Side-chain variants of an antibody Fv against a Streptomyces Ig-like domain-containing protein

The target is an Ig-like domain-containing protein from Streptomyces, and the sequence used may be a single domain of it. The site is a helical surface where arginines lie among aliphatic and polar side chains.

Target sequence: MHDPASPSSSSEPADGVSPQAPADVVEEVMAWYSRAILAERRAPHSDPERLEHLLARRQECVRDRARLEEADAEETARITASYAARLKELEATGP

Starting Fv: VH: EVQLVQSGAEVKKPGSSVKVSCKASGGTFSKYIISWVRQAPGQGLEWMGGIIIILDIANYAQKFQGRVTITADESTSTAYMELSSLRSEDTAVYYCARGDPTAVSPGDYYDSWGQGTLVTVSS VL: NFMLTQPHSVSESPGKTVTISCTRSSGSIENDEVYWYQQRPGSAPTTVIYYPNKRPSGVPDRFSGSIDSSSNSASLTISGLKTEDEADYYCQSGDVSTDTAVFGGGTKLTVL

The predicted pose of the binder on its target:
């Protein structure tokens, strides 16, 4: 069966989450990790394991933002929904 | 200690392209973030773009989008910046700079700088 | 993107204190770090302040950085000025969400 060329411009109703542009939600999650990394670097006794974890999670965001440039509508919706859920979780937890 | 050594000075004609190299020694090249910063005579520093090498993802200042390409070759530990459609206004010293080992973005601070490469664009 | 604005030049006598400002045009200066570089004539830049007020090894503690959220600006303060401090100084910040960077226009410090 054939998925192909879904015109992503009409994919707005896909997932029932935020209407934000896909790259914007990924960038919001990247910003959350960047702030957490800065806070950890500034801490009097930074936790190397936590810093390594935060760096790895941010690198995933960079990759996913890049993937959105070539993603079809289905993959775009999947990434957007995943990041919207993660942002909600991160904002509830704090850095 | 990380050292960044750039290719030598170049004289180019308008409309041509230039490709400057930046060879890194020390450390683990794949973990570097390399930025390119230029400085025209008597002027300030201007960020052109940068590459997160492990991801092979480059980002560029809007002014240079479409004219600049930044790449890296892990096998030779060398980053490159290529600027096309050269004009006289592109006459500058071009620096490569490496982000601190914990950097996550080309916007993080730079702890090492290359010596600079003078590119002169004249007819 | 945003711009970072610095005074074109400042001057002060040896032993005195000078402050160089760096004002961000849009977005909060607290959202991204501001870094400071020194460039002597004919040389590549070197870092003097990172992480609002941290100094690389070898940078004297008379160099300090600060942020003023109300004016949306950062400052580099150099106390006990020495003639060796005469240089150009640049602030730099980035947008970590888009992986871009911006330099200020630079400030020429003259120590007279």
């Amino acid at each position: 069966m054939h998925d192909p060329a879904s015109p992503s411009s009409s994919s707005e109703p896909a997932d029932g989450v935020s209407p934000q542009a896909p790259a914007d939600v990924v960038e919001e999650v990247m910003a959350w990790y960047s702030r957490a990394i800065l806070a950890e670097r500034r801490a009097p006794h930074s936790d190397p394991e936590r810093l390594e974890h935060l760096l790895a999670r941010r690198q995933e965001c960079v990759r996913d933002r890049a993937r959105l440039e070539e993603a079809d509508a289905e993959e775009t919706a999947r990434i957007t929904a995943s990041y919207a859920a993660r942002l909600k979780e991160l904002e509830a937890t704090g850095p | 200690e990380v050292q960044l050594v750039q290719s030598g000075a170049e004289v180019k004609k308008p409309g041509s392209s230039v490709k400057v190299s930046c060879k890194a020694s020390g450390g683990t090249f794949s973990k570097y973030i390399i930025s390119w910063v230029r400085q025209a005579p008597g002027q300030g520093l201007e960020w052109m773009g940068g590459i997160i090498i492990i991801l092979d993802i480059a980002n560029y200042a809007q002014k240079f989008q479409g004219r600049v390409t930044i790449t890296a070759d892990e096998s030779t530990s060398t980053a490159y910046m290529e600027l096309s459609s050269l004009r006289s206004e592109d006459t500058a010293v071009y620096y490569c700079a490496r982000g601190d080992p914990t950097a996550v973005s080309p916007g993080d601070y730079y702890d090492s700088w290359g010596q600079g490469t003078l590119v002169t664009v004249s007819s | 993107n945003f711009m970072l604005t610095q005074p074109h030049s400042v001057s002060e006598s040896p032993g005195k204190t000078v402050t160089i400002s760096c004002t961000r045009s849009s977005g909060s200066i607290e959202n991204d770090e501001v870094y400071w570089y020194q460039q002597r004539p004919g040389s590549a830049p070197t870092t003097v302040i990172y992480y609002p007020n941290k100094r690389p090894s070898g940078v004297p503690d008379r160099f300090s950085g600060s942020i003023d959220s109300s004016s949306n600006s950062a400052s580099l303060t150099i106390s006990g000025l020495k003639t060796e401090d005469e240089a150009d100084y640049y602030c730099q910040s980035g947008d970590v969400s888009t992986d871009t960077a911006v330099f200020g226009g630079g400030t020429k410090l003259t120590v007279l």

Every structure and binding verdict here is a prediction from a modeled interface, not a measurement. Numbering runs sequentially along each chain, without an antibody scheme. Binder residues are marked heavy or light, and unmarked residues are the target's. Each step applies swaps to the baseline, the best design so far.

Step 1 is light S97→D in CDR-L3, where serine rests against E27 and has a backbone hydrogen bond with R65. With this swap, predicted binding comes out weaker than for the baseline. No reliable pose emerges, possibly because the new carboxylate repels E27.

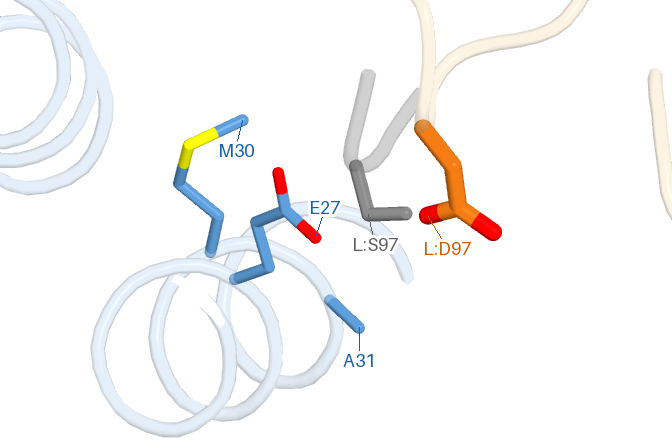
Light S97→D near E27, M30 and A31, with the old side chain gray, the new one orange and target residues blue. Only one of the repeated predictions is pictured each time, with dashes for its possible hydrogen bonds; the description keeps to bonds found in a majority of the models.

Step 2 is heavy I57→V + light T98→V + light D99→G. The isoleucine contacts V62 and A66, the threonine grazes R65, and the aspartate forms salt bridges with R58 and R65. For binding, the set is predicted to be harmful. The variant cannot be placed reliably, and the lost carboxylate is a plausible cause.

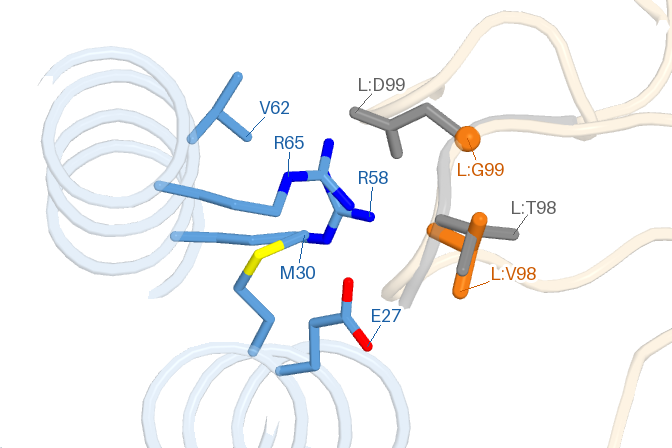
Light D99→G + light T98→V near R58, V62 and R65, overlaid on the baseline pose.

Step 3 is heavy I52→F + light E33→Q + light V96→Q + light S97→F. The isoleucine skims V62, the glutamate meets L38 and pairs with R42, and the valine and serine lie against S34 and E27, respectively. The computed effect on binding is a reduction. The pose is uncertain, leaving the cause unresolved.

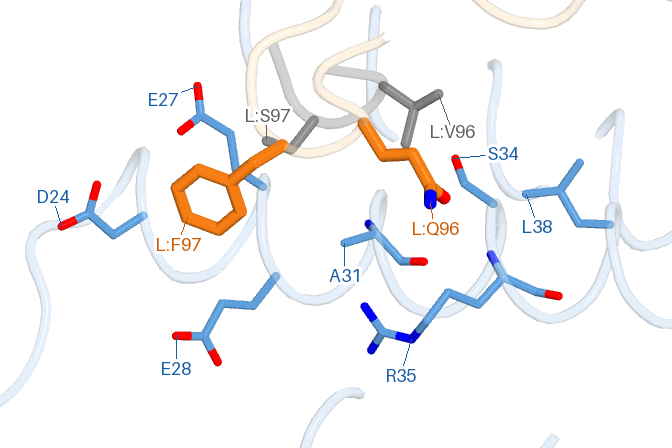
Light V96→Q + light S97→F near E27, S34 and L38.

Step 4 is heavy D108→K in CDR-H3, reversing a charge that pairs with R41. With lysine, modeled binding comes out about equal to that of the baseline, which is retained. Lysine finds no lasting partner and the Fv sits differently, so the tie need not mean that the original pose tolerates a positive charge here.

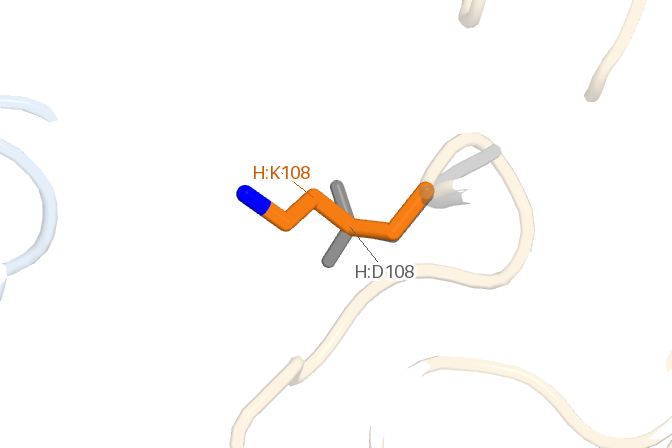
Heavy D108→K, with the old binder overlaid on the new pose and no target residue near enough to draw.

Step 5 is heavy I52→D + heavy S105→L + heavy D108→Y + light E33→D. The first two positions brush V62 and R58, and the last two form salt bridges with R41 and R42. The combination is expected to harm binding. No dependable pose results, perhaps because both charge pairs are disturbed together.

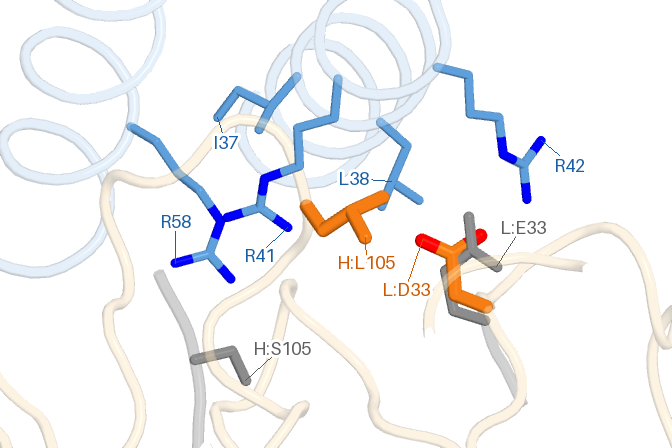
Heavy S105→L + light E33→D near R41, R42 and R58, overlaid on the baseline pose.

Step 6 is heavy I52→T + heavy D108→A + light E33→R, again changing a marginal neighbor of V62 and the partners of R41 and R42. The predicted effect is a reduction in binding. The placement is unsettled, but trading two acids for alanine and arginine probably suits this basic patch poorly.

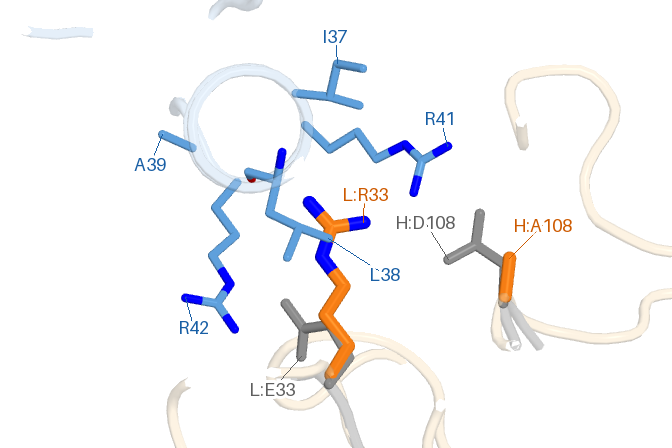
Light E33→R + heavy D108→A near L38, R41 and R42, overlaid on the baseline pose.

Step 7 is heavy S105→T + light V96→L + light S97→L, at positions beside R58, S34 and E27, respectively. With these swaps, computed binding comes out about equal, and the baseline stands. Light L96 also reaches L38, while heavy I57 leaves V62 and heavy V104 loses its backbone hydrogen bond with R58. Gains and losses may cancel.

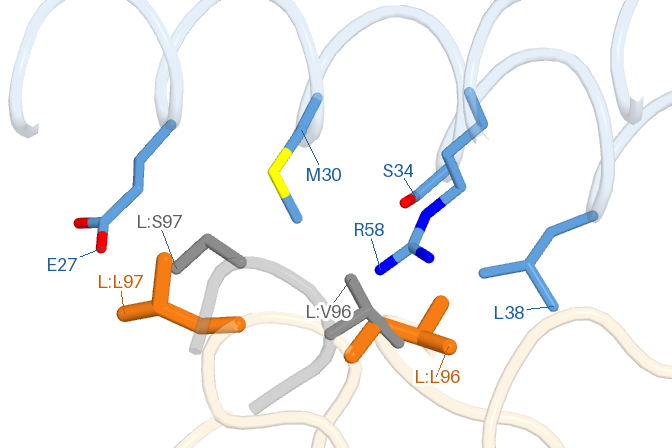
Light V96→L + light S97→L near E27, S34, L38 and R58.

Step 8 is heavy A103→Q + heavy V104→W + light D99→W. The alanine grazes R41, the valine nestles among I37, L55 and R58, and the aspartate pairs with R58 and R65. For modeled binding, the set is harmful. No clear pose is found, and both crowding and lost charge could contribute.

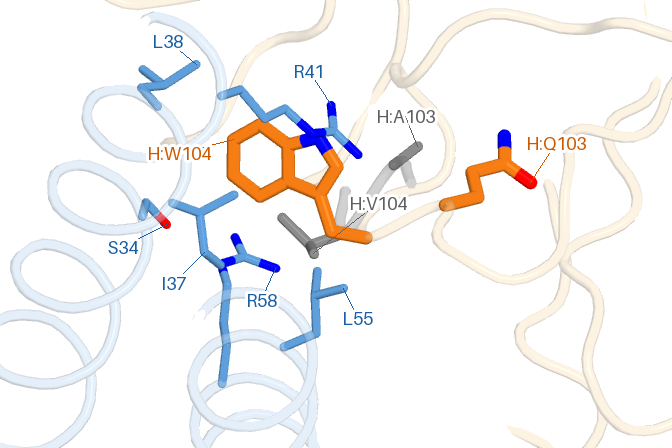
Heavy V104→W + heavy A103→Q near I37, R41, L55 and R58.

Step 9 is heavy L55→F in CDR-H2, where leucine lies against V62 and R63. The effect on predicted binding is a reduction. The pose becomes uncertain, suggesting that a rigid ring fits here less well than a branched aliphatic chain.

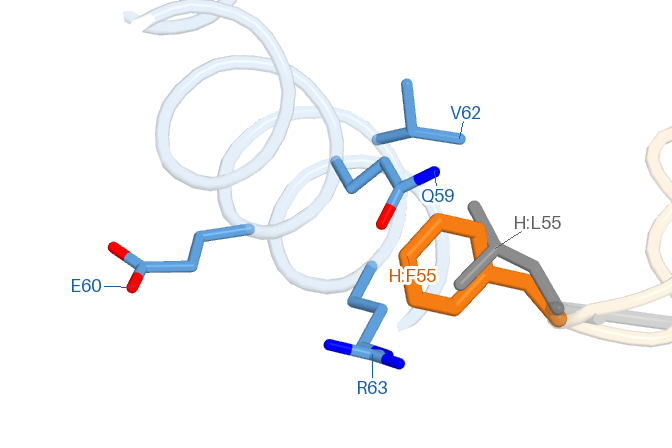
Heavy L55→F near Q59, V62 and R63, overlaid on the baseline pose.

Step 10 is light V96→F, where valine contacts S34 and has a backbone hydrogen bond with R58. With phenylalanine, predicted binding comes out stronger, and this variant becomes the baseline. Both interactions persist and the ring reaches L38, although light P52 loses touch with R42. Leucine also reaches L38 in step 7 without a net gain, so the broader aromatic face may be what helps.

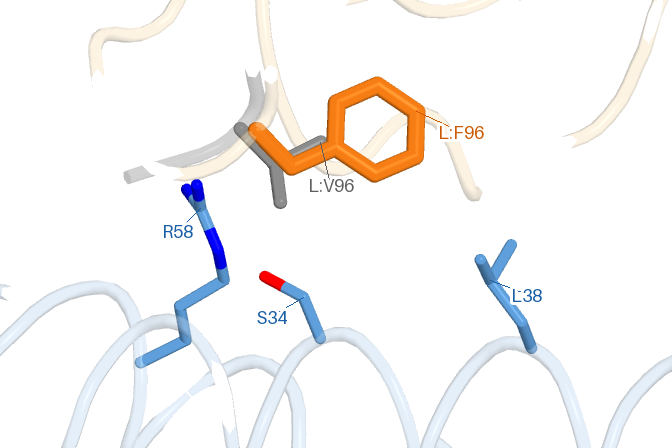
Light V96→F near S34, L38 and R58.

Step 11 is heavy L55→I + heavy T102→Y + light Y51→W. The leucine now contacts Q59 and V62, the threonine has a backbone hydrogen bond with R41, and the tyrosine lies against R41 and hydrogen-bonds to it. For binding, the set is predicted to be highly beneficial, and all three swaps are carried forward. Heavy Y102 keeps the backbone bond and spreads over P48, L51 and L55, heavy I55 adds R63, and light W51 stays against R41 without the hydrogen bond. Heavy V104 parts from L55, and light D99 from R65. The newly covered nonpolar patch is a likely source of the gain, though no swap is isolated.

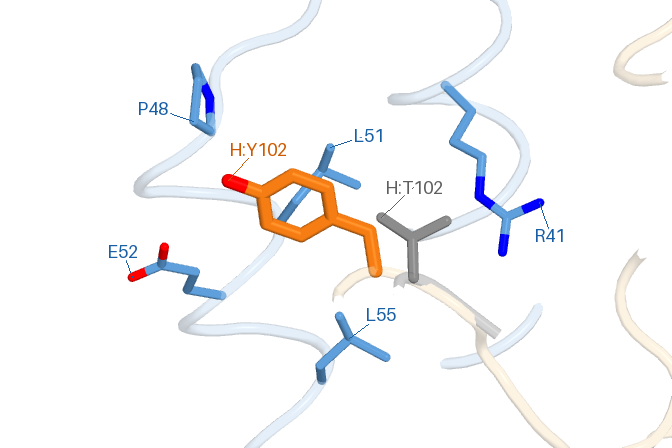
Heavy T102→Y near R41, P48, L51 and L55.

Step 12 is heavy P101→Y + heavy A103→Q + light Y35→Q + light D99→W. The first three positions make only glancing contact with L55 or R41, while the aspartate pairs with R58. The computed effect on binding is a large reduction. No reliable pose remains, possibly reflecting a reshaped CDR-H3 and the missing salt bridge.

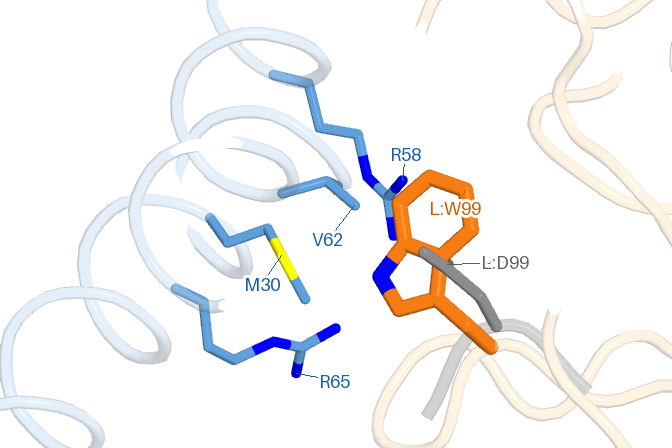
Light D99→W near R58, V62 and R65, overlaid on the baseline pose.

Step 13 is heavy I55→H + heavy P101→I + light D32→Q. The isoleucine covers Q59, V62 and R63, the proline skims L55, and the aspartate brushes L38 and R42. With these swaps, modeled binding comes out far weaker. Histidine hydrogen-bonds to Q59 but gives up the packing, and the other two positions stay peripheral. Lost nonpolar contact may outweigh the interactions regained elsewhere, including the salt bridge from light D99 to R65.

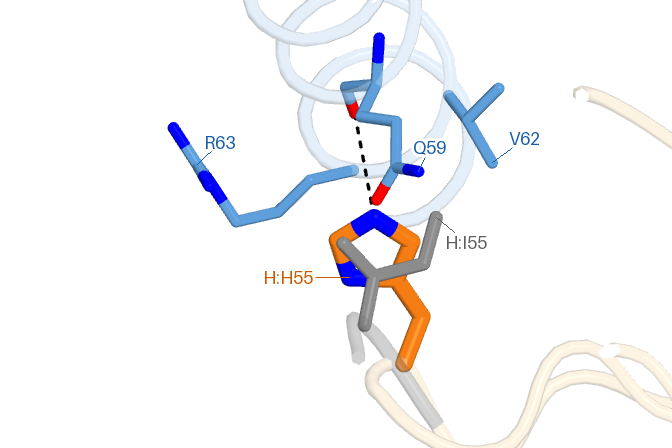
Heavy I55→H near Q59, V62 and R63.

Step 14 is heavy A103→G, where alanine only grazes R41 and L55. For predicted binding, the swap is very harmful. The variant has no dependable placement, which such slight contacts do not explain. Glycine may make CDR-H3 too flexible.

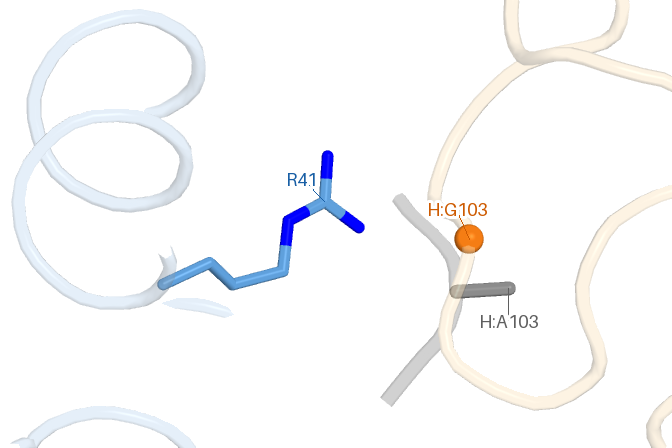
Heavy A103→G near R41.

Step 15 is heavy P101→L + heavy Y102→L + light D99→G. The proline skims L55, the tyrosine covers P48, L51 and L55, and the aspartate pairs with R58. The expected effect on binding is a large reduction. The pose is unresolved, plausibly because the ring and the salt bridge disappear together.

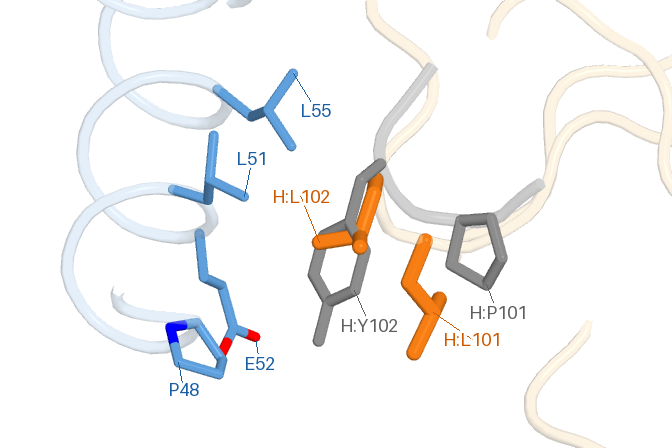
Heavy Y102→L + heavy P101→L near P48, L51, E52 and L55.

Step 16 is heavy I55→Y + heavy A103→L + light P52→D + light F96→L. The isoleucine covers Q59, V62 and R63, the alanine grazes R41 and L55, the proline has no stable partner, and the phenylalanine meets L38. With this set, predicted binding comes out far weaker. Light D52 pairs with R42 and light L96 contacts S34, L38 and R58, but heavy Y55 misses V62. Heavy Y102 loses L51 and its bond with R41, and heavy V104 loses I37, so the neighboring leucine may displace CDR-H3.

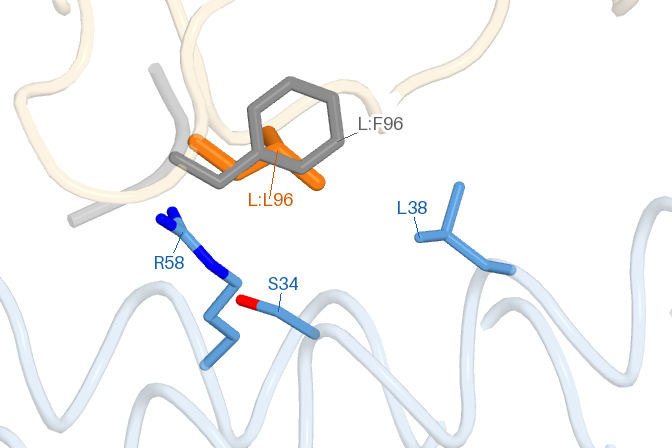
Light F96→L near S34, L38 and R58.

Step 17 is heavy Y102→T + light W51→R + light P52→D. The tyrosine covers P48, L51 and L55, the tryptophan lies against R41, and the proline lacks a lasting contact. The combination is computed to harm binding. Threonine keeps only the backbone bond with R41, and light R51 puts a positive charge beside that same arginine. These costs probably exceed any benefit from the salt bridge between light D52 and R42.

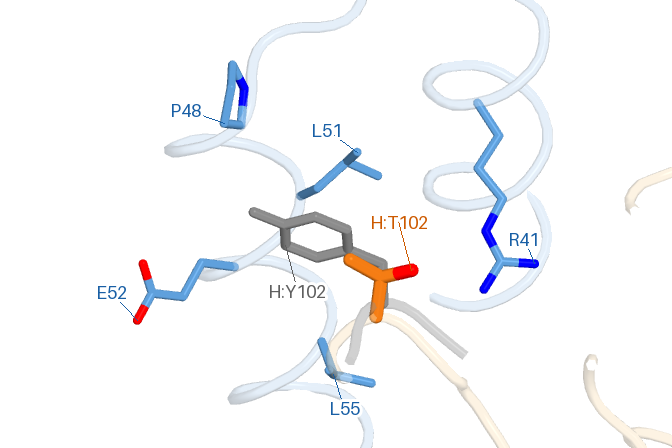
Heavy Y102→T near R41, P48, L51 and L55.

Step 18 is heavy I55→L + heavy V104→A + light W51→Y + light P52→D. The isoleucine contacts Q59, V62 and R63, the valine I37 and R58, and the tryptophan R41, while the proline is unengaged. The predicted effect on binding is an improvement, making this the baseline. Heavy L55 and light Y51 preserve their predecessors' contacts, heavy A104 keeps only a backbone hydrogen bond with R58, and light D52 pairs with R42. Heavy Y102 gains a hydrogen bond to E52, light F96 settles against R58, and light D99 regains R65. Better charge matching and room freed by alanine may both contribute.

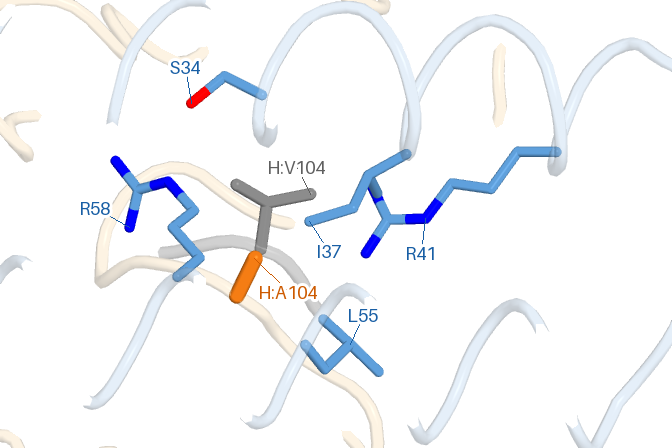
Heavy V104→A near I37, L55 and R58.

The step 18 variant is the best overall and is predicted to bind far more strongly than the start, from which it differs by heavy T102→Y + heavy V104→A + light P52→D + light V96→F.

Final Fv: VH: EVQLVQSGAEVKKPGSSVKVSCKASGGTFSKYIISWVRQAPGQGLEWMGGIIIILDIANYAQKFQGRVTITADESTSTAYMELSSLRSEDTAVYYCARGDPYAASPGDYYDSWGQGTLVTVSS VL: NFMLTQPHSVSESPGKTVTISCTRSSGSIENDEVYWYQQRPGSAPTTVIYYDNKRPSGVPDRFSGSIDSSSNSASLTISGLKTEDEADYYCQSGDFSTDTAVFGGGTKLTVL

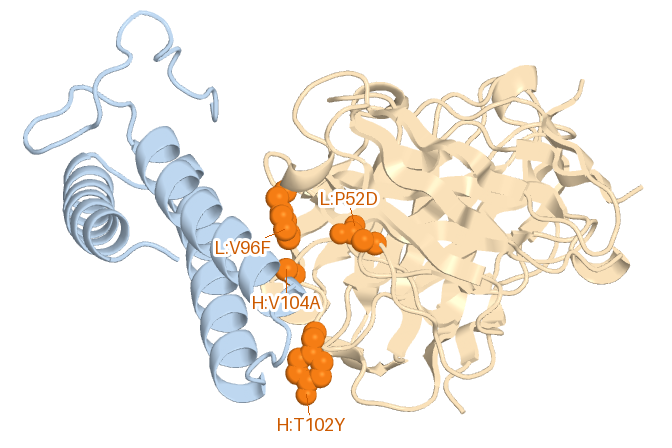
The final complex, with the target pale blue, the binder pale orange and side chains that differ from the start as orange spheres.

The predictions favor a binder that meets this target's arginines with acids: light D99 for R58 and R65, heavy D108 and light E33 for R41, and light D52 for R42. Salt bridges alone appear insufficient, since light D52 also occurs in losing variants. The favored packing comes from tyrosine at heavy 102 against E52 and L55, phenylalanine at light 96 against S34 and R58, an aromatic at light 51 against R41, and branched aliphatic chains at heavy 55 and 57 around V62. Alanine is preferred at heavy 103 and accommodated at heavy 104. Of the retained swaps, only light V96→F is tested alone.

Single swaps argue against phenylalanine at heavy 55, glycine at heavy 103 and aspartate at light 97. With less certainty, because the swaps come in groups, the predictions also disfavor other rings at heavy 55, bulk at heavy 103 and 104, replacing heavy P101 or light D99, and arginine at light 33 or 51.